The target is a DUF3253 domain-containing protein from Aureimonas.

Target sequence: MSKDIRDRIISMVEERAERPVDPAEIARSLVGSDEKQWRLLMTPIRREAIKLAEKGRVVLLRKGRQIDPADLRGVYRISSAAAAGAGKSASVLPVNQ

Its site combines a helical face with a neighbouring loop, both rich in arginine and lysine. The binder is an antibody Fv, numbered sequentially along each chain. All structures and binding outcomes here are computed predictions, not measurements.

Starting design: VH: DVQLQESGPSLVKPSQTLSLTCSVTGDSIRRGSWSWIRKFPGNRLEYMGYVDDDGGAGYNPSLKSRISITRDTSKNQYYLDLNSVTTEDTATYYCANRGLKYWGQGTLVTVSA VL: DIVLTQSPATLSVTPGNSVSLSCRASQSVDEFVHWYQQKSHESPRLLIKATDVLESGIPSRFSGSGSGTDFTLSINSVETEDFGMYFCQQTVSDIYTFGGGTKLEIK

The light chain covers the target helix from R47 to K55. Light F32 lies against target R47, I50 and K51, while light D30, K49 and D52 form salt bridges with target K51, E54 and K55, respectively. The heavy chain takes the loop, with heavy D52, D53 and D54 facing target R62, K63 and R73.

## Heavy R98H with light E31D

Predicted affinity decreases sharply with heavy R98H and light E31D, so the starting design remains the reference. Heavy R98, in CDR-H3, rests on target A70 and D71, whereas light E31, in CDR-L1, only grazes target K51 and K55. The candidate cannot be placed reliably. Histidine may lack the reach and charge that suit the neighbourhood of target D71, but the two mutations are not separated here.

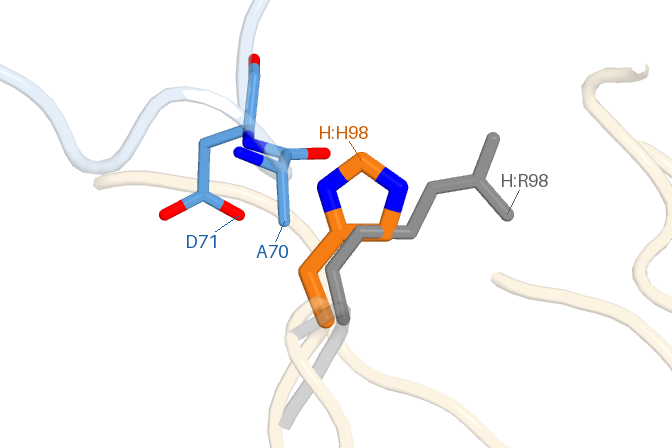
Heavy R98H is overlaid on the reference pose near target A70 and D71, with the old side chain gray, the new one orange and target residues blue. Throughout, dashed lines are the polar contacts of just the one model drawn; some don't hold up in repeat predictions, and the text doesn't count them.

## Heavy G99D with light Y96L

Pairing heavy G99D with light Y96L is predicted to be severely damaging. Both original residues, in CDR-H3 and CDR-L3, lightly touch target A70, and no dependable complex emerges once they change. Aspartate adds bulk and charge where there was no side chain, while leucine removes an aromatic ring. Either could disturb these loops, though such faint contacts do not explain the loss.

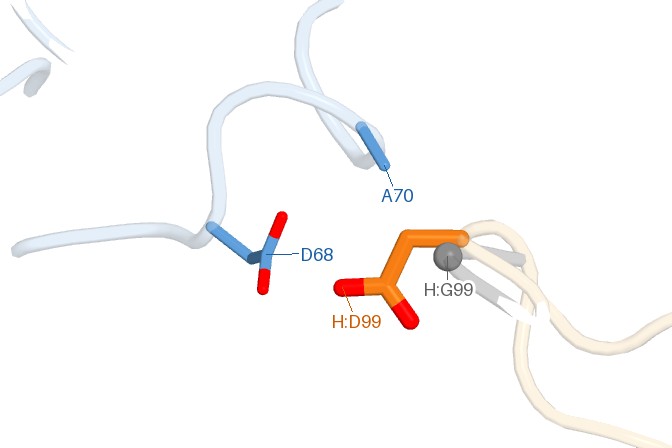
Heavy G99D is laid onto the reference pose beside target D68 and A70.

## Heavy R98N

On its own, heavy R98N greatly decreases predicted affinity. The arginine lies against target A70 and D71, and with asparagine the binding arrangement becomes uncertain. This single mutation shows that the position matters in its own right. A long, positive side chain probably suits the acidic target D71, which would also fit the histidine result.

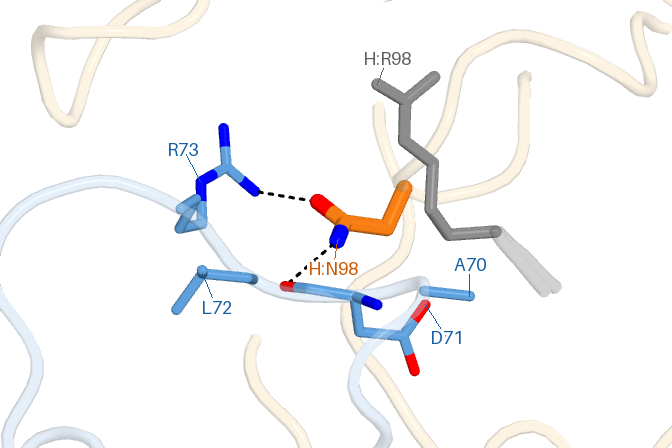
Heavy R98N is shown with target A70, D71, L72 and R73.

## Heavy R98H with light D52W

Predicted affinity decreases steeply when heavy R98H accompanies light D52W. The mutations remove both the arginine that meets target A70 and D71 and the CDR-L2 carboxylate that pairs with target K55. Tryptophan cannot replace that salt bridge. Its own cost is unknown, however, because the candidate has no trustworthy pose and losing heavy R98 may be enough.

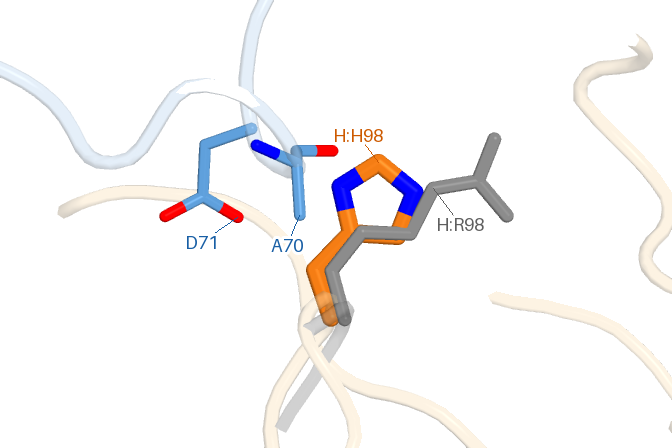
Heavy R98H is superimposed on the reference pose at target A70 and D71.

## Heavy D54E

Heavy D54E is predicted to be tolerated, and the reference is unchanged. In CDR-H2, the aspartate forms salt bridges with target R62, K63 and R73. Glutamate keeps those to R62 and K63 but loses R73, while heavy R31 settles against target R65. The flexible basic side chains of this loop seem able to accommodate a longer acid.

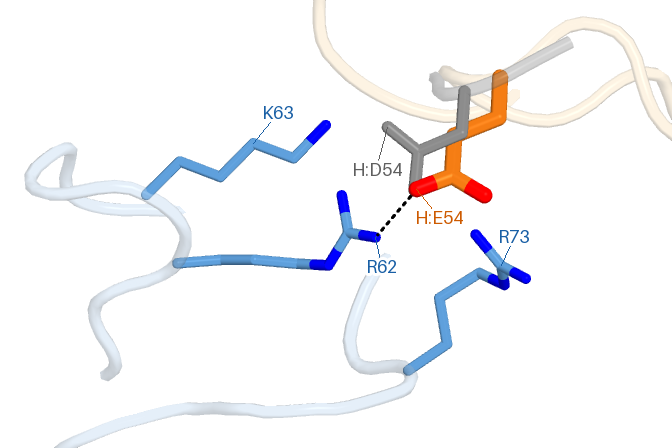
Heavy D54E appears among target R62, K63 and R73.

## Heavy D54E with light F32E

Combining heavy D54E with light F32E is predicted to be highly damaging. The light F32 ring, in CDR-L1, normally covers target R47, I50 and K51, and the candidate finds no convincing placement. Since heavy D54E is tolerated alone, light F32E is the likely cause. Despite its positive charges, this patch appears to need a nonpolar partner for the isoleucine and the hydrocarbon stems of arginine and lysine.

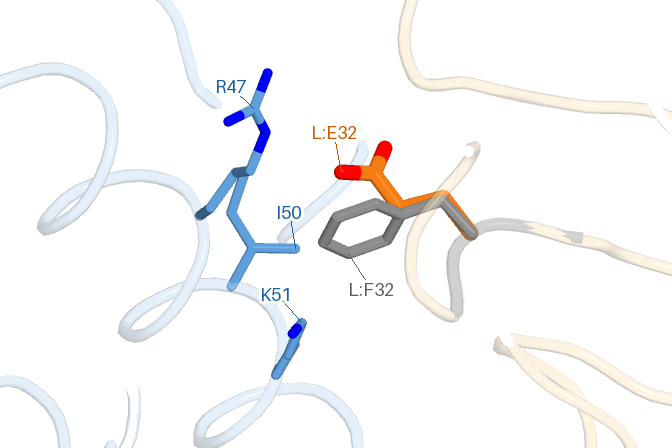
Light F32E is overlaid on the reference pose against target R47, I50 and K51.

## Heavy G58Y

Predicted affinity increases with heavy G58Y, and this candidate becomes the reference. The CDR-H2 glycine has no lasting contact, whereas tyrosine lies against target R73, a common pairing of ring and guanidinium group.

The surroundings also adjust. Heavy D53 gains a salt bridge to target K63, heavy D54 loses its bridge to target R73, and heavy R31 meets target R65. Heavy R98 comes near the like charge of target R73. The benefit could come from the ring or from a loop that is better ordered without glycine.

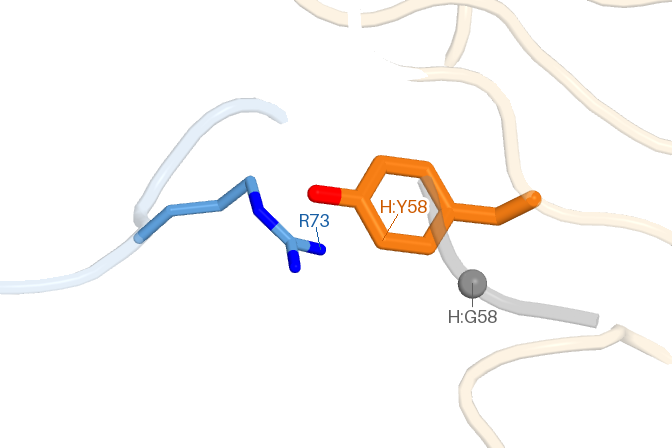
Heavy G58Y is shown next to target R73.

## Heavy Y50L with light D52G

Together, heavy Y50L and light D52G cause a large decrease in predicted affinity. In the reference, heavy Y50 in CDR-H2 hydrogen-bonds to target R73, and light D52 pairs with target K55. Neither replacement can supply the corresponding side-chain interaction, and the modelled complex is unreliable. Weakening the loop and helix contacts at once may be the problem, but the share of each is unresolved.

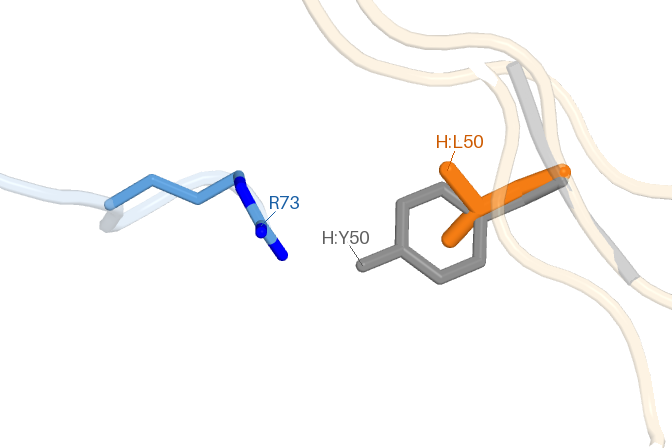
Heavy Y50L is laid onto the reference pose near target R73.

## Heavy G32R with light E55M

Heavy G32R with light E55M is predicted to be advantageous, and both mutations enter the reference. In CDR-H1, the glycine only brushes target D71, while arginine rests against it, bringing positive charge toward an acid. Heavy R98 also ceases to sit close to target R73. Light position 55, in CDR-L2, has no persistent contact before or after. The new arginine offers the more visible explanation, but an indirect contribution from the light chain remains possible.

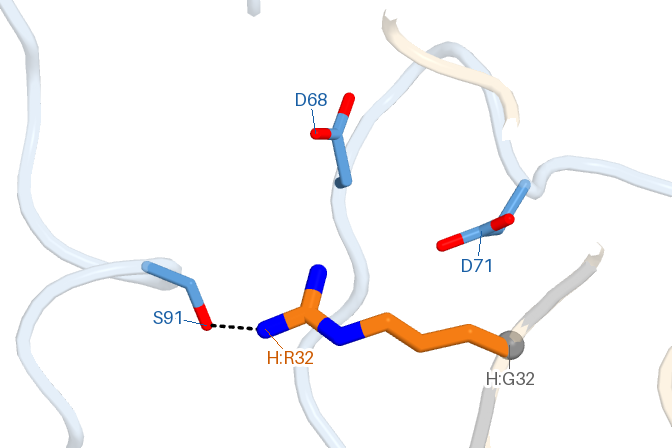
Heavy G32R is shown with target D68, D71 and S91.

## Heavy Y58N

Predicted affinity is about the same with heavy Y58N, so tyrosine stays. In the current reference the ring only skims target R73, and asparagine makes no stable contact. Aromatic packing here therefore seems dispensable in this background, and the earlier gain may owe something simply to replacing glycine.

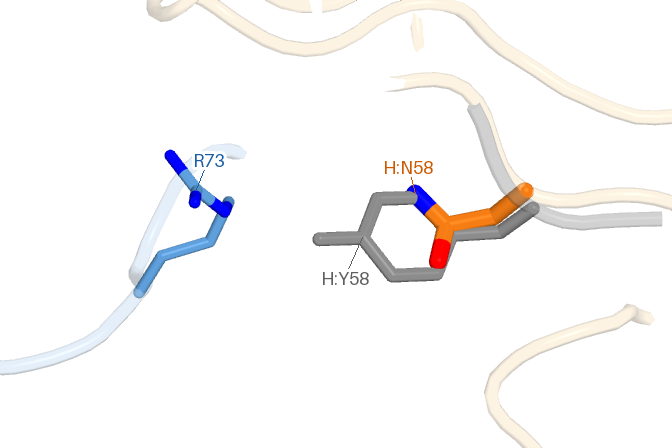
Heavy Y58N appears beside target R73.

## Heavy Y58D

The mutation heavy Y58D is predicted to be tolerated but is not adopted. Aspartate gives up the tyrosine's faint contact with target R73 and forms no lasting salt bridge in exchange. An opposite charge in the vicinity apparently adds little unless it is positioned to pair.

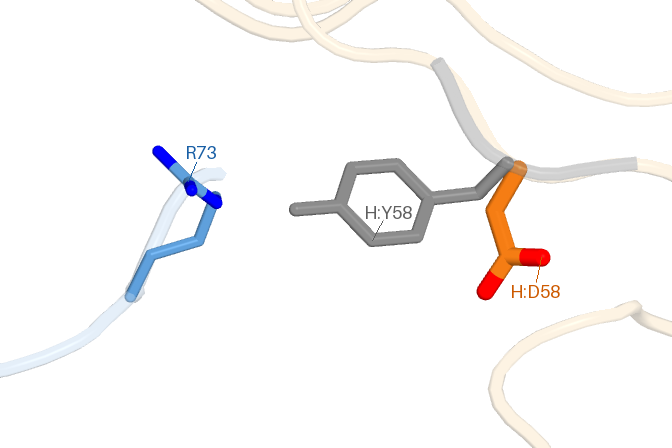
Heavy Y58D is drawn with target R73.

## Light D30Q with light F32E

With light D30Q and F32E, predicted affinity decreases drastically. Light D30 lies against target K51 and forms a salt bridge with it, although it also sits near the acidic target E48. Glutamine would ease that repulsion at the cost of the bridge, and glutamate removes the ring covering target R47, I50 and K51. No credible pose results. This agrees with the earlier light F32E candidate and leaves the separate effect of light D30Q open.

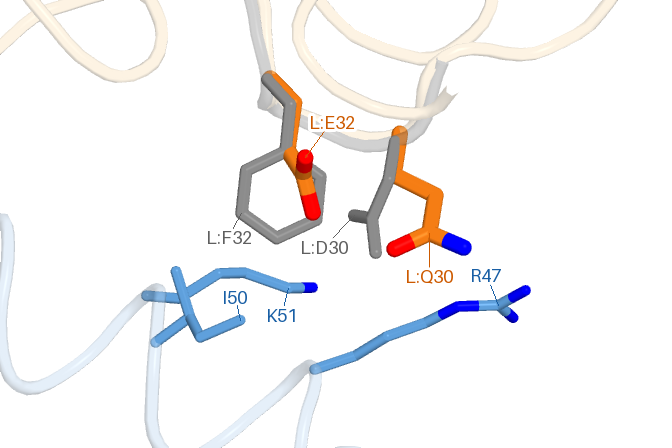
Light D30Q and F32E are superimposed on the reference pose at target R47, I50 and K51.

## Heavy R31D

Heavy R31D is predicted to be severely damaging. The CDR-H1 arginine sits near target R65, so reversing its charge might seem to turn repulsion into attraction. Instead, aspartate holds no consistent contact and the binder shifts on the target. Arginines can stack despite their like charge, and heavy R31 may also support its own loop, but the contacts do not settle the cause.

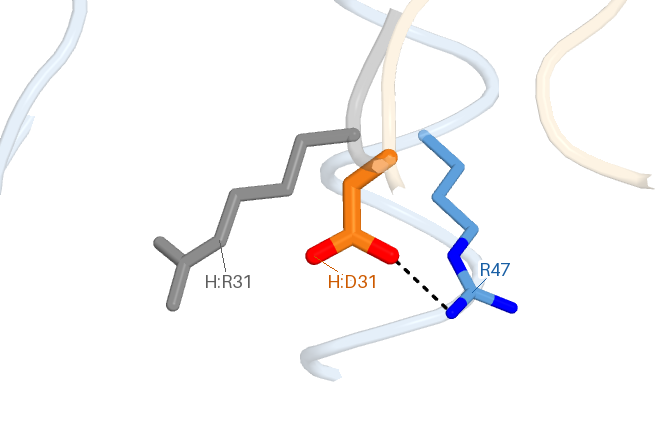
Heavy R31D is shown with target R47, with the reference binder laid onto the new pose.

## Light M55Q

Light M55Q leaves predicted affinity essentially unchanged, and methionine is retained. Neither side chain engages the target steadily, so methionine itself appears unnecessary. Both residues are neutral, which leaves open whether removing the original glutamate's charge helps.

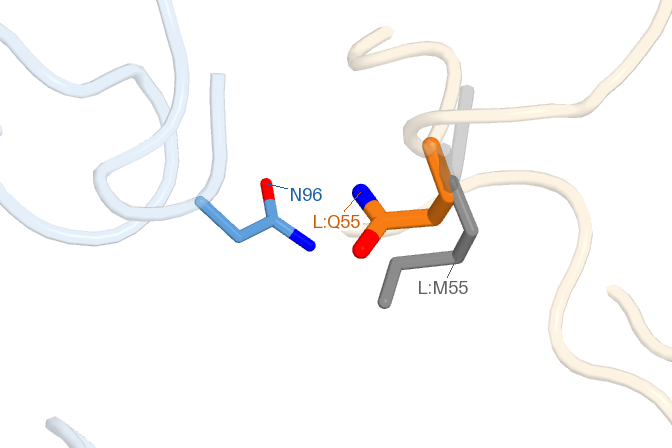
Light M55Q is drawn with target N96.

## Heavy S33F with light V92L

Predicted affinity increases with heavy S33F and light V92L, and both are carried into the reference. In CDR-H1, phenylalanine preserves the backbone hydrogen bond to target D71 and adds packing against target D71 and R73. In CDR-L3, leucine reaches target R47, where the shorter valine has no regular contact.

Target R73 also changes partners, losing its packing and salt bridge with heavy D52 and pairing with light D94. Larger nonpolar side chains plausibly improve the fit on both halves of the site, though neither mutation can be credited alone.

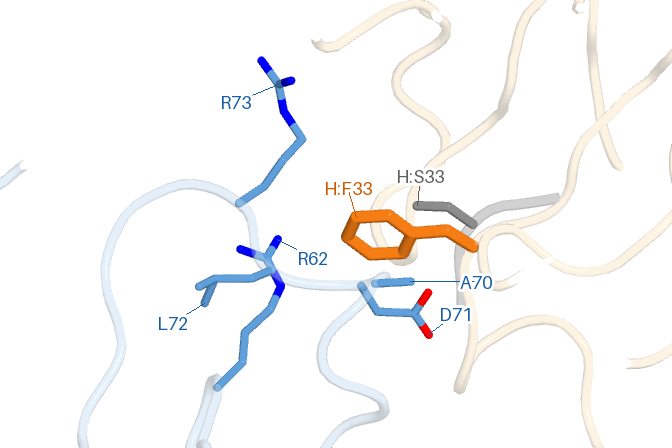
Heavy S33F is shown among target R62, A70, D71, L72 and R73.

## Light D94E

Light D94E is predicted to be tolerated, and the reference keeps aspartate. Either acid at this CDR-L3 position forms the salt bridge with target R73. As at heavy position 54, the charge pair seems to absorb an extra methylene group without gain or loss.

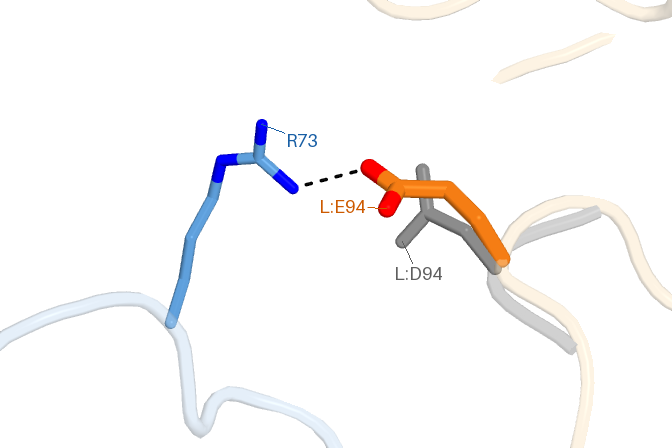
Light D94E appears next to target R73.

## Heavy D27Y with heavy R32Q

Predicted affinity holds roughly level with heavy D27Y and R32Q, and neither is kept. Unlike the aspartate it replaces, the CDR-H1 tyrosine lies along target S91, V92 and L93 and hydrogen-bonds to their backbone. Heavy R32, by now only grazing target D71 and N96, gives way to a glutamine that bonds to the backbone of target S91.

Heavy V2 and N97 also meet target L93, and heavy F33 reaches target R62. The added contacts bring no net predicted benefit, perhaps because ordering the target's tail has a cost or because losing the arginine offsets them.

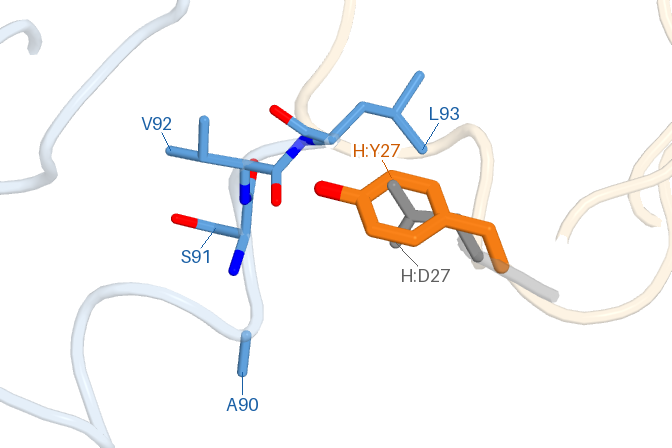
Heavy D27Y is shown with target A90, S91, V92 and L93, with the reference binder laid onto the new pose.

## The final design and the target's preferences

The best design overall carries heavy G32R, S33F and G58Y with light E55M and V92L. Its predicted affinity is far above that of the start, and its interface is modelled with confidence.

Final design: VH: DVQLQESGPSLVKPSQTLSLTCSVTGDSIRRRFWSWIRKFPGNRLEYMGYVDDDGGAYYNPSLKSRISITRDTSKNQYYLDLNSVTTEDTATYYCANRGLKYWGQGTLVTVSA VL: DIVLTQSPATLSVTPGNSVSLSCRASQSVDEFVHWYQQKSHESPRLLIKATDVLMSGIPSRFSGSGSGTDFTLSINSVETEDFGMYFCQQTLSDIYTFGGGTKLEIK

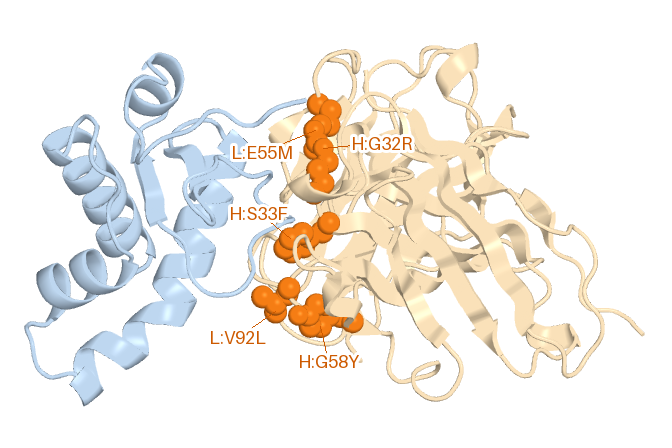
The whole final complex is shown with the target pale blue, the binder pale orange and the side chains that differ from the start as orange spheres.

On the target loop, the predictions favor acids for the basic residues, supported by aromatic packing. Heavy D53 and D54 pair with target R62 and K63, and light D94 pairs with target R73; glutamate also serves at heavy 54 and light 94. Heavy F33, Y50 and Y58 surround target R73, although heavy 58 accepts asparagine or aspartate in the background tested. Arginine is favored at heavy 98, against target A70, and at heavy 31, against target R65.

On the helix, they favor nonpolar cover bordered by complementary charges. Light F32 covers target R47, I50 and K51, with light L92 also meeting R47. Light D30, K49 and D52 supply salt bridges to target K51, E54 and K55.

The predictions argue against shortening heavy R98 or putting an acid at heavy 31 or light 32. Heavy Y50 and G99 and light D30, D52 and Y96 are best preserved too, although that evidence comes only from paired mutations. Extending contacts onto the target's tail shows no predicted advantage in the candidate that does so.